Mutating an antibody Fv against an HxlR family transcriptional regulator

The target was an HxlR family transcriptional regulator from Euryarchaeota, possibly a single domain of it: MKNHCKDACLCPITGIIDVVAKKWSVCIVSLLGSYECMRFNEIKRELTGISPKSLSDRLRELHREGLIHKKVYAEVPLRVEYSLTEDGRCLFEALKPLMEWVTERRSTT

The starting Fv, with VH and VL each numbered sequentially: VH: EVQLQQSGAELVKPGASVKLSCKASGYTFTNHNMHWVKQRPGRGLEWIGRILIVLNMEKYNEKFKSKATLTVDKPSSTAYMQLSSLTSEDSAVYYCARFNFYPDYALDYWGQGTTLTVSS VL: QAVVTQESALTTSPGETVTLTCRSSTGAVTDDDDANWVQEKPDHLFTGLIGGTSNRIPGVPARFSGSLIGNKAALTITGAQTEDEAIYFCALEDDKGLVFGGGTKLTVL

The predicted pose of the binder on its target:
Amino acid sequence: MKNHCKDACLCPITGIIDVVAKKWSVCIVSLLGSYECMRFNEIKRELTGISPKSLSDRLRELHREGLIHKKVYAEVPLRVEYSLTEDGRCLFEALKPLMEWVTERRSTT
Amino acid sequence: EVQLQQSGAELVKPGASVKLSCKASGYTFTNHNMHWVKQRPGRGLEWIGRILIVLNMEKYNEKFKSKATLTVDKPSSTAYMQLSSLTSEDSAVYYCARFNFYPDYALDYWGQGTTLTVSS
Amino acid sequence: QAVVTQESALTTSPGETVTLTCRSSTGAVTDDDDANWVQEKPDHLFTGLIGGTSNRIPGVPARFSGSLIGNKAALTITGAQTEDEAIYFCALEDDKGLVFGGGTKLTVL
């Protein structure tokens, strides 16, 4: 039994965690994981209370970290769609237990 | 095969509350939204609201904000709508309808409807 | 919130092409409104036809198509059949939610 404590002792405090830990980032990843593909205005309408600036900032951050695709179609008006990358889908799957736990805490009434 | 099975007809008194159900089958429940729609004769269709199941977030038509409460039970794949302080204006047929984003962006499957009659 | 307007009734004949329209009180209908077309047949049988302006739902006959025409959403039935006699609702989505039109009663004689 070697390296067990070594693997369990680190907590990442910077980097991708700074992006993933934001409220709207988790929501966006969960939407795209469940619904596969969405446009900007669709995400905004579904996430009641998000501002256009916050949504734009979160999408840009997630794209920069390689967690989402931004697909641009040459149409009038320009059509832009968002979806998870393979990395983004791995993150989505990793978030499921947390989302289940959160849901259980809220729904007891 | 996708199915939305709604609960049976309800006959209730004014002032009471009722909870209508919509059981989904044939797909992954959390991968879609559930919408609720009211139909009265001569009044067409009114959108009541939807629940974003993956995040458990509701959005309501302002007209129904104090009337309807949307919930889900994920383990049973069942959506619920509670209607409170019932009046004769609430007598209608109520539908659940699934919304799919990609690729259709559509209300693709509808329940059979639940008839609610509010009579004194 | 927007008012969505449809023709109250239209009459066509088998084999004819008919176009139903869907207008918004707030301006031109665009792809961002996610126009939906839904068919109601007797005994409250609702079936989705078109979403996202032009996306035919799997299993819907190819004679049904959706488009934008003259600032309106449009449902075109190319080669109408007697079983297409039904009520057709459109729905548009904005920041406040989904708004249904009044429905078009299509008669096929």

All structures and binding effects described here were computed, and none were measured.

The first variant combined Y to W at VH position 102 with Y to H at VH position 105, and was predicted to strengthen binding greatly. Both positions lay in CDR-H3. The larger tryptophan kept the tyrosine's contacts with target E36 and C37 and also reached E81. The histidine still lay against target E42 but added a hydrogen bond to it. Either change could have helped, and the pair entered the parent sequence together.

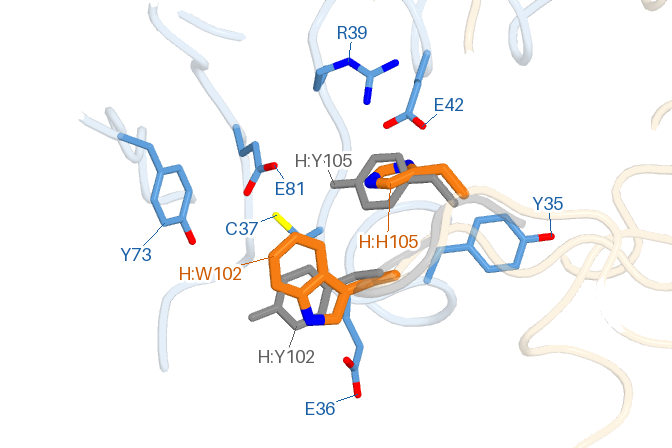
VH Y to W at 102 and Y to H at 105 near target E36, C37, E42 and E81, with old side chains gray, new ones orange and target residues blue. Here and below, any dashes link polar atoms that lie close in one sampled model; the text counts only contacts that most of the models share.

With F to H at VH position 101 and E to F at VL position 93, the modelled interaction got stronger. The histidine, in CDR-H3, preserved the ring contacts with target Y35, M38 and E46 while gaining a hydrogen bond to E46. In CDR-L3, the phenylalanine stayed against target R45, giving up a salt bridge but removing a negative charge near E46. Both mutations were kept, although their separate contributions were unresolved here.

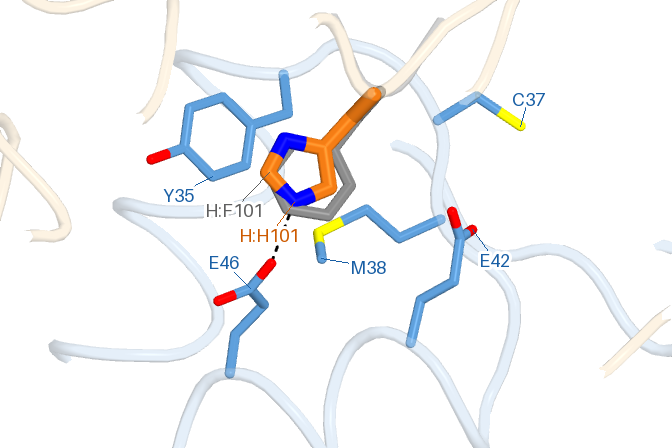
VH F to H at 101 beside target Y35, M38 and E46.

Changing L to I at both VH positions 52 and 55 left predicted binding about the same. In CDR-H2, position 52 added target L31 to its contact with E46, while position 55 stayed by C27 and exchanged L31 for M99. This largely hydrophobic patch seemed to accept either branching pattern. The parent sequence retained its leucines.

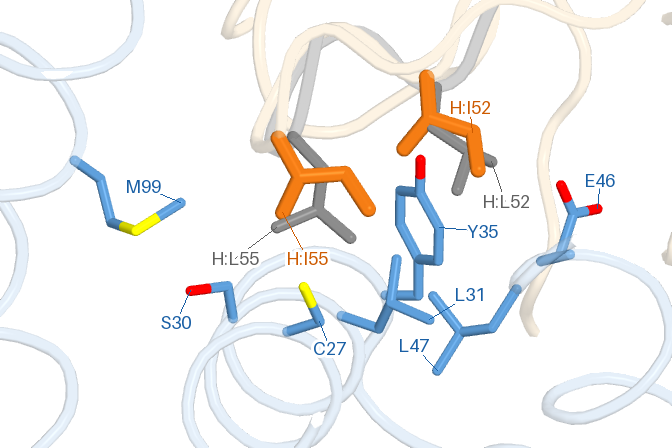
VH L to I at 52 and 55 among target C27, L31, E46 and M99.

D to P at VL position 94 was expected to make little difference to affinity. Both side chains at this CDR-L3 site only grazed target R45, so there was probably little to gain or lose. The proline was not adopted.

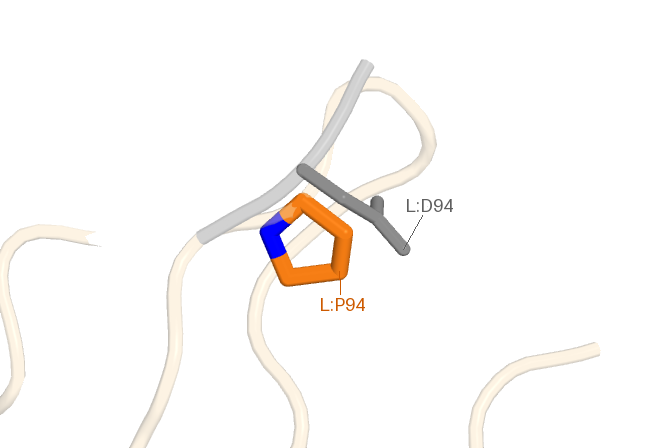
VL D to P at 94, with no target residue close enough to draw.

K to L at VH position 59 was predicted to strengthen binding. The CDR-H2 lysine had hydrogen-bonded to the backbone of target R45, whereas the leucine only brushed T48. Removing a positive charge near that arginine may have outweighed the lost bond. The leucine joined the parent sequence.

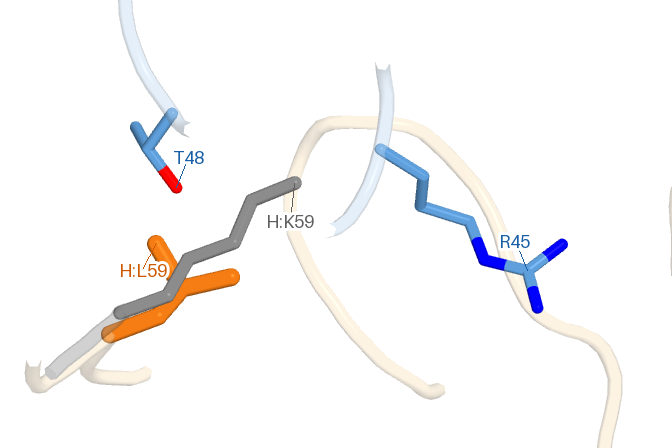
VH K to L at 59 near target R45 and T48.

Reverting H to F at VH position 101 made the modelled interaction weaker. The phenylalanine touched target Y35, M38, E42 and E46, a broader footprint than the histidine's, but could not hydrogen-bond to E46. Because this mutation stood alone, it supported a benefit from the histidine itself, probably as a polar partner for the carboxylate. The histidine stayed.

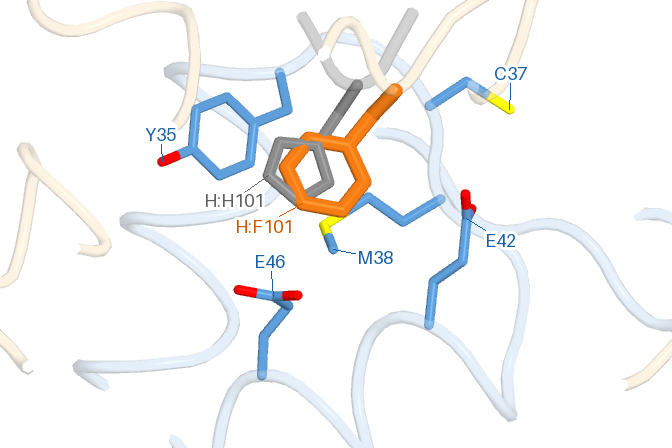
VH H to F at 101 among target Y35, M38, E42 and E46.

N to G at VH position 31, together with E to L at VH position 58, was expected to reduce affinity sharply. The CDR-H1 asparagine had rested against target S34, which glycine scarcely reached. In CDR-H2, the leucine lost the glutamate's salt bridge to target R106 and found no lasting contact. Either loss, or the added flexibility of glycine, could have been responsible. Neither mutation was kept.

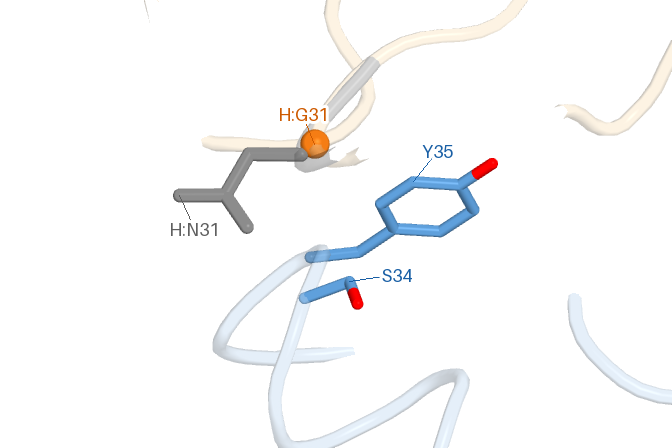
VH N to G at 31 beside target S34 and Y35.

Pairing N to T at VH position 31 with W to P at VH position 102 was predicted to weaken binding greatly. The threonine made only glancing contact with target S34 and Y35. The proline touched Y35 but abandoned the tryptophan's contacts with E36 and C37, and may also have reshaped CDR-H3. The two effects could not be separated, and the variant was dropped.

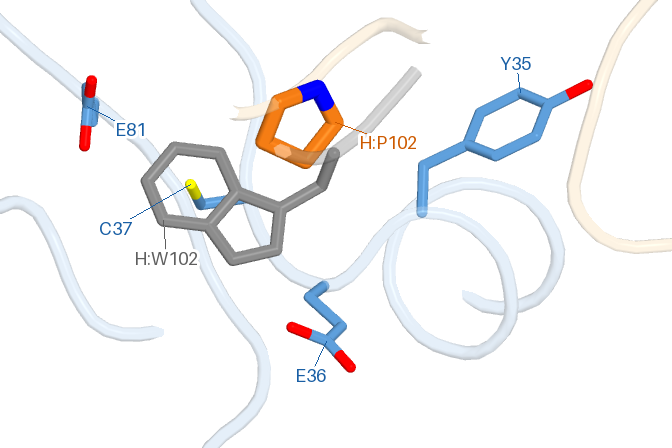
VH W to P at 102 near target Y35, E36, C37 and E81.

The modelled interaction hardly changed with D to V at VH position 104. Although this site lay in CDR-H3, neither residue held a persistent contact with the target, which probably explained the tolerance. The aspartate remained.

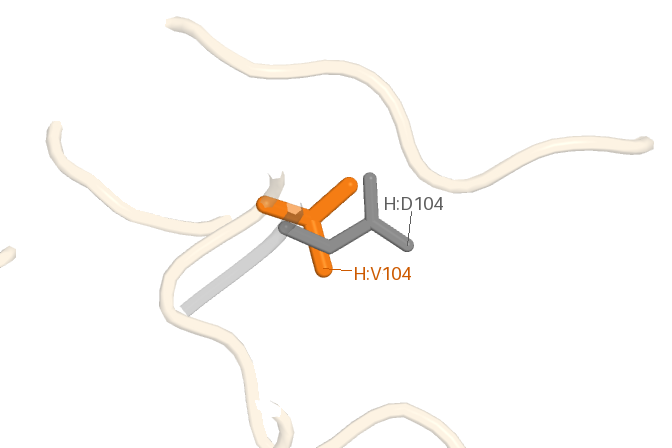
VH D to V at 104, with no target residue close enough to draw.

E to Y at VH position 58, combined with H to F at VH position 101, was expected to reduce affinity. The tyrosine made no stable contact in place of the salt bridge to target R106, and the phenylalanine again lacked the hydrogen bond to E46. VL D32 also lost bonds to target R39 and R45. Since the phenylalanine alone had been unfavorable, this variant did not establish a cost at position 58. It was set aside.

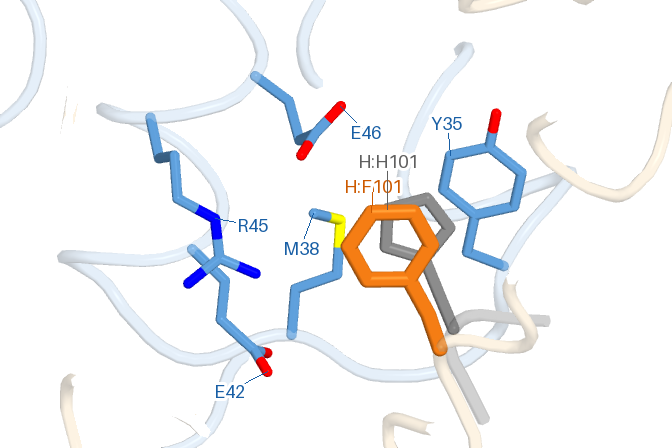
VH H to F at 101 near target Y35, E42, R45 and E46.

N to A at VH position 33 was predicted to strengthen binding. The CDR-H1 asparagine had hydrogen-bonded to target Y35 and E46, while the alanine merely skimmed Y35, so the contacts did not explain the gain. Perhaps the amide had been crowded, or its bonds had not repaid the cost of shedding water. The alanine entered the parent sequence.

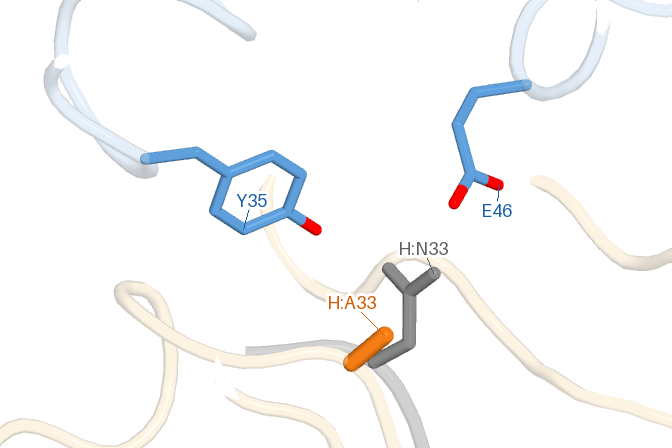
VH N to A at 33 beside target Y35 and E46.

When I to Y at VH position 53 accompanied F to K at VH position 99, the modelled interaction got much weaker. The original residues, in CDR-H2 and CDR-H3, had only lightly touched target Y35 and R45, respectively. The variant could not be placed reliably on the target, so its contacts were unknown. Added bulk or charge may have disturbed the loops, and both mutations were discarded.

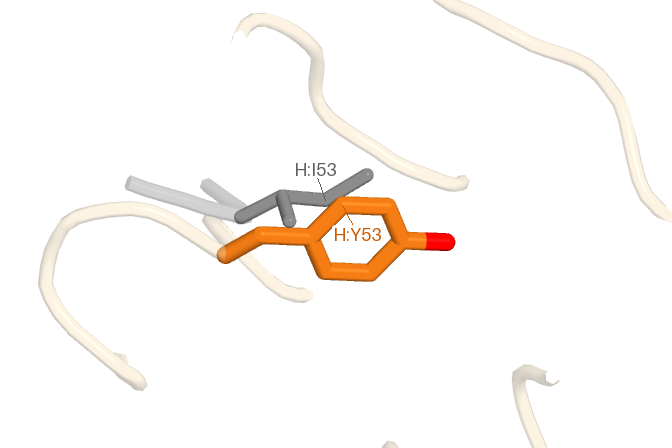
VH I to Y at 53, with no target residue close enough to draw.

R to K at VH position 50 was expected to reduce affinity. The lysine preserved the CDR-H2 salt bridge with target E46 but lost the hydrogen bond to that residue's backbone, and VH L52 lost contact with target Y35. Arginine's broad guanidinium group apparently engaged side chain and backbone together in a way that lysine's amine could not. The arginine was retained.

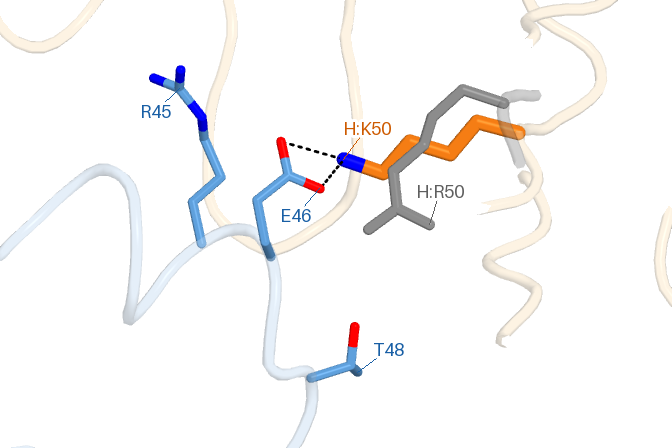
VH R to K at 50 near target R45, E46 and T48.

T to L at VH position 30 with L to S at VH position 59 had no clear effect on predicted binding. Position 30, in CDR-H1, stayed at the fringe of target S34 and Y35, with the leucine also grazing K96. At position 59, the leucine had by now settled against target T48, and the serine hydrogen-bonded to it instead. The parent sequence was unchanged.

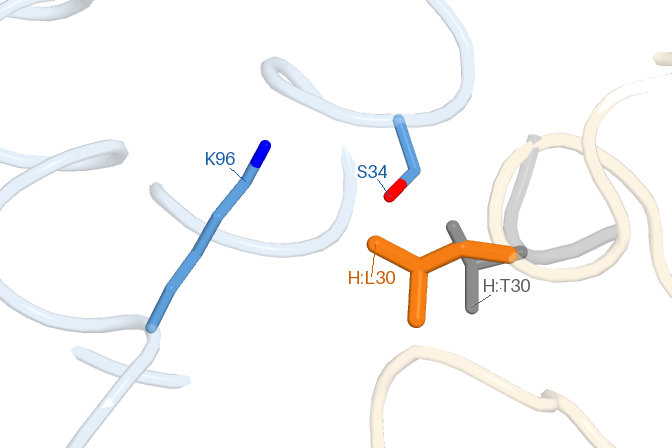
VH T to L at 30 near target S34 and K96.

Expected affinity stayed about level with L to Q at VH position 59. The glutamine made only faint contact with target R45 and T48. Its parity with leucine suggested that the earlier gain owed more to removing lysine than to hydrophobic contact with T48. The leucine was left in place.

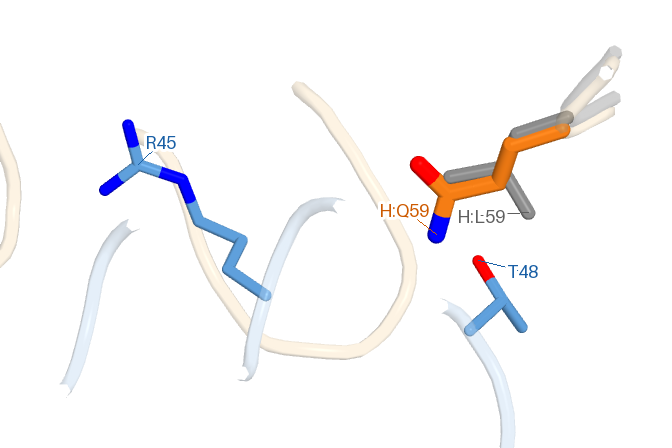
VH L to Q at 59 beside target R45 and T48.

N to D at VH position 56 plus D to Q at VL position 94 left the modelled interaction essentially unchanged. The CDR-H2 asparagine had made a backbone hydrogen bond with target R106, and the aspartate held no regular contact despite its complementary charge. VL position 94 remained marginal to target R45. Neither site appeared critical, and neither mutation was carried forward.

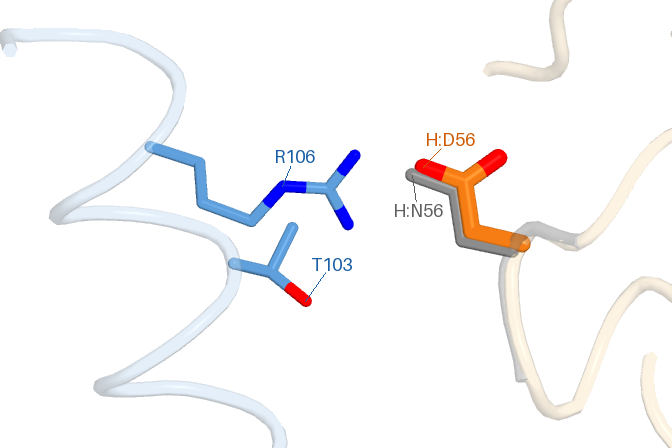
VH N to D at 56 near target T103 and R106.

M to L at VH position 57 was predicted to neither strengthen nor weaken binding appreciably. The CDR-H2 methionine had lain against target L47, while the shorter leucine only brushed E46 and L47. That close contact therefore seemed dispensable, though the methionine stayed.

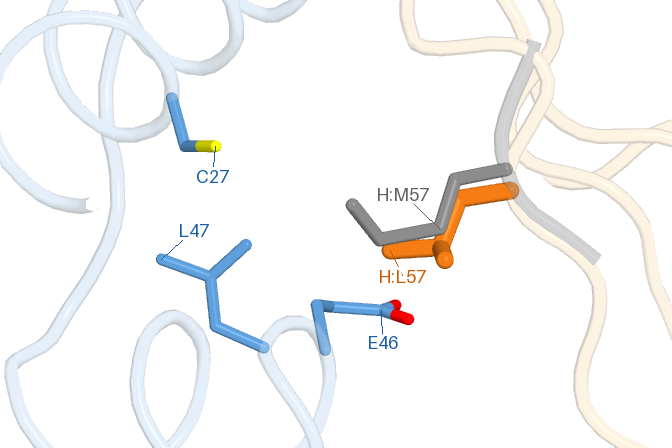
VH M to L at 57 near target C27, E46 and L47.

V to S at VH position 54 was expected to reduce affinity greatly. The CDR-H2 valine had sat against target S34, and the serine hydrogen-bonded to it instead. Neighboring VH L55 shifted from target C27 toward S30. With target L31, Y35 and F92 nearby, a hydroxyl was probably a poor substitute for nonpolar bulk. The valine was kept.

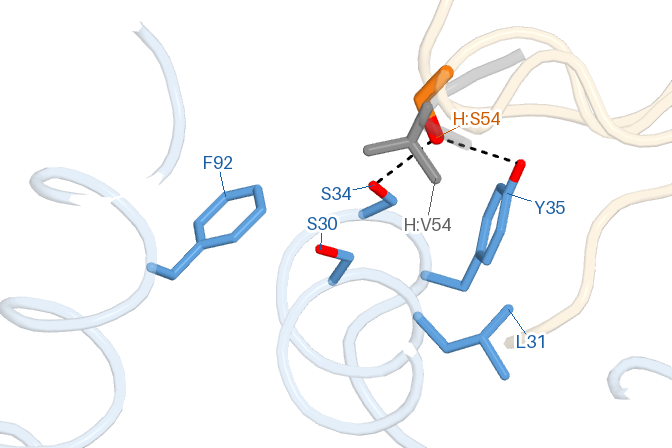
VH V to S at 54 among target L31, S34, Y35 and F92.

The best design was thus the parent sequence reached with N to A at VH position 33. It also carried VH L59, H101, W102 and H105 and VL F93. Its interface was modelled with confidence, and it was predicted to bind far more strongly than the starting Fv.

Its sequence was: VH: EVQLQQSGAELVKPGASVKLSCKASGYTFTNHAMHWVKQRPGRGLEWIGRILIVLNMELYNEKFKSKATLTVDKPSSTAYMQLSSLTSEDSAVYYCARFNHWPDHALDYWGQGTTLTVSS VL: QAVVTQESALTTSPGETVTLTCRSSTGAVTDDDDANWVQEKPDHLFTGLIGGTSNRIPGVPARFSGSLIGNKAALTITGAQTEDEAIYFCALFDDKGLVFGGGTKLTVL

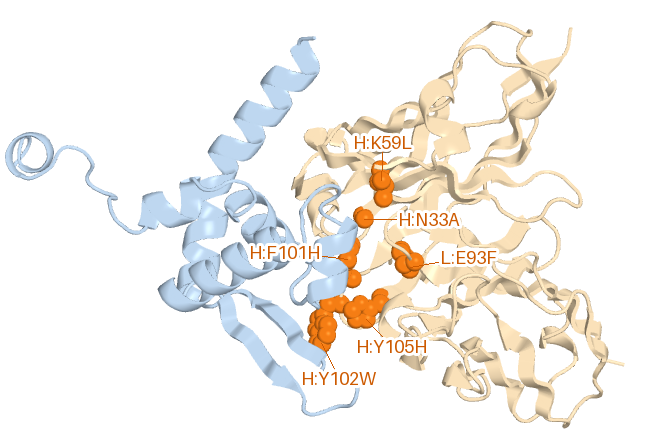
The whole final complex, with the target pale blue, the Fv pale orange and side chains that differ from the start as orange spheres.

For this target, the predictions favored precise polar partners for the helical glutamates: arginine at VH 50 and histidine at VH 101 for target E46. Histidine at VH 105, facing target E42, and tryptophan at VH 102, spanning target E36, C37 and E81, were favored as a pair. The helix bearing target C27, L31 and S34 suited branched hydrophobic side chains, notably valine at VH 54, with leucine or isoleucine at VH 52 and 55. Alanine was preferred to asparagine at VH 33, and an uncharged residue to lysine at VH 59. VL D32 and D34 supplied negative charge for target R39 and R45, though neither was varied, and VL F93 lay against R45 without being tested alone.

The predictions argued against serine at VH 54, lysine at VH 50 and phenylalanine at VH 101. Replacing VH N31, E58, W102, I53 or F99 in the later parent sequences also looked risky, though that evidence came only from paired mutations. VH 57, VH 104 and VL 94 tolerated the changes tried. Overall, the models favored matching each side chain to its surroundings over simply adding hydrogen bonds.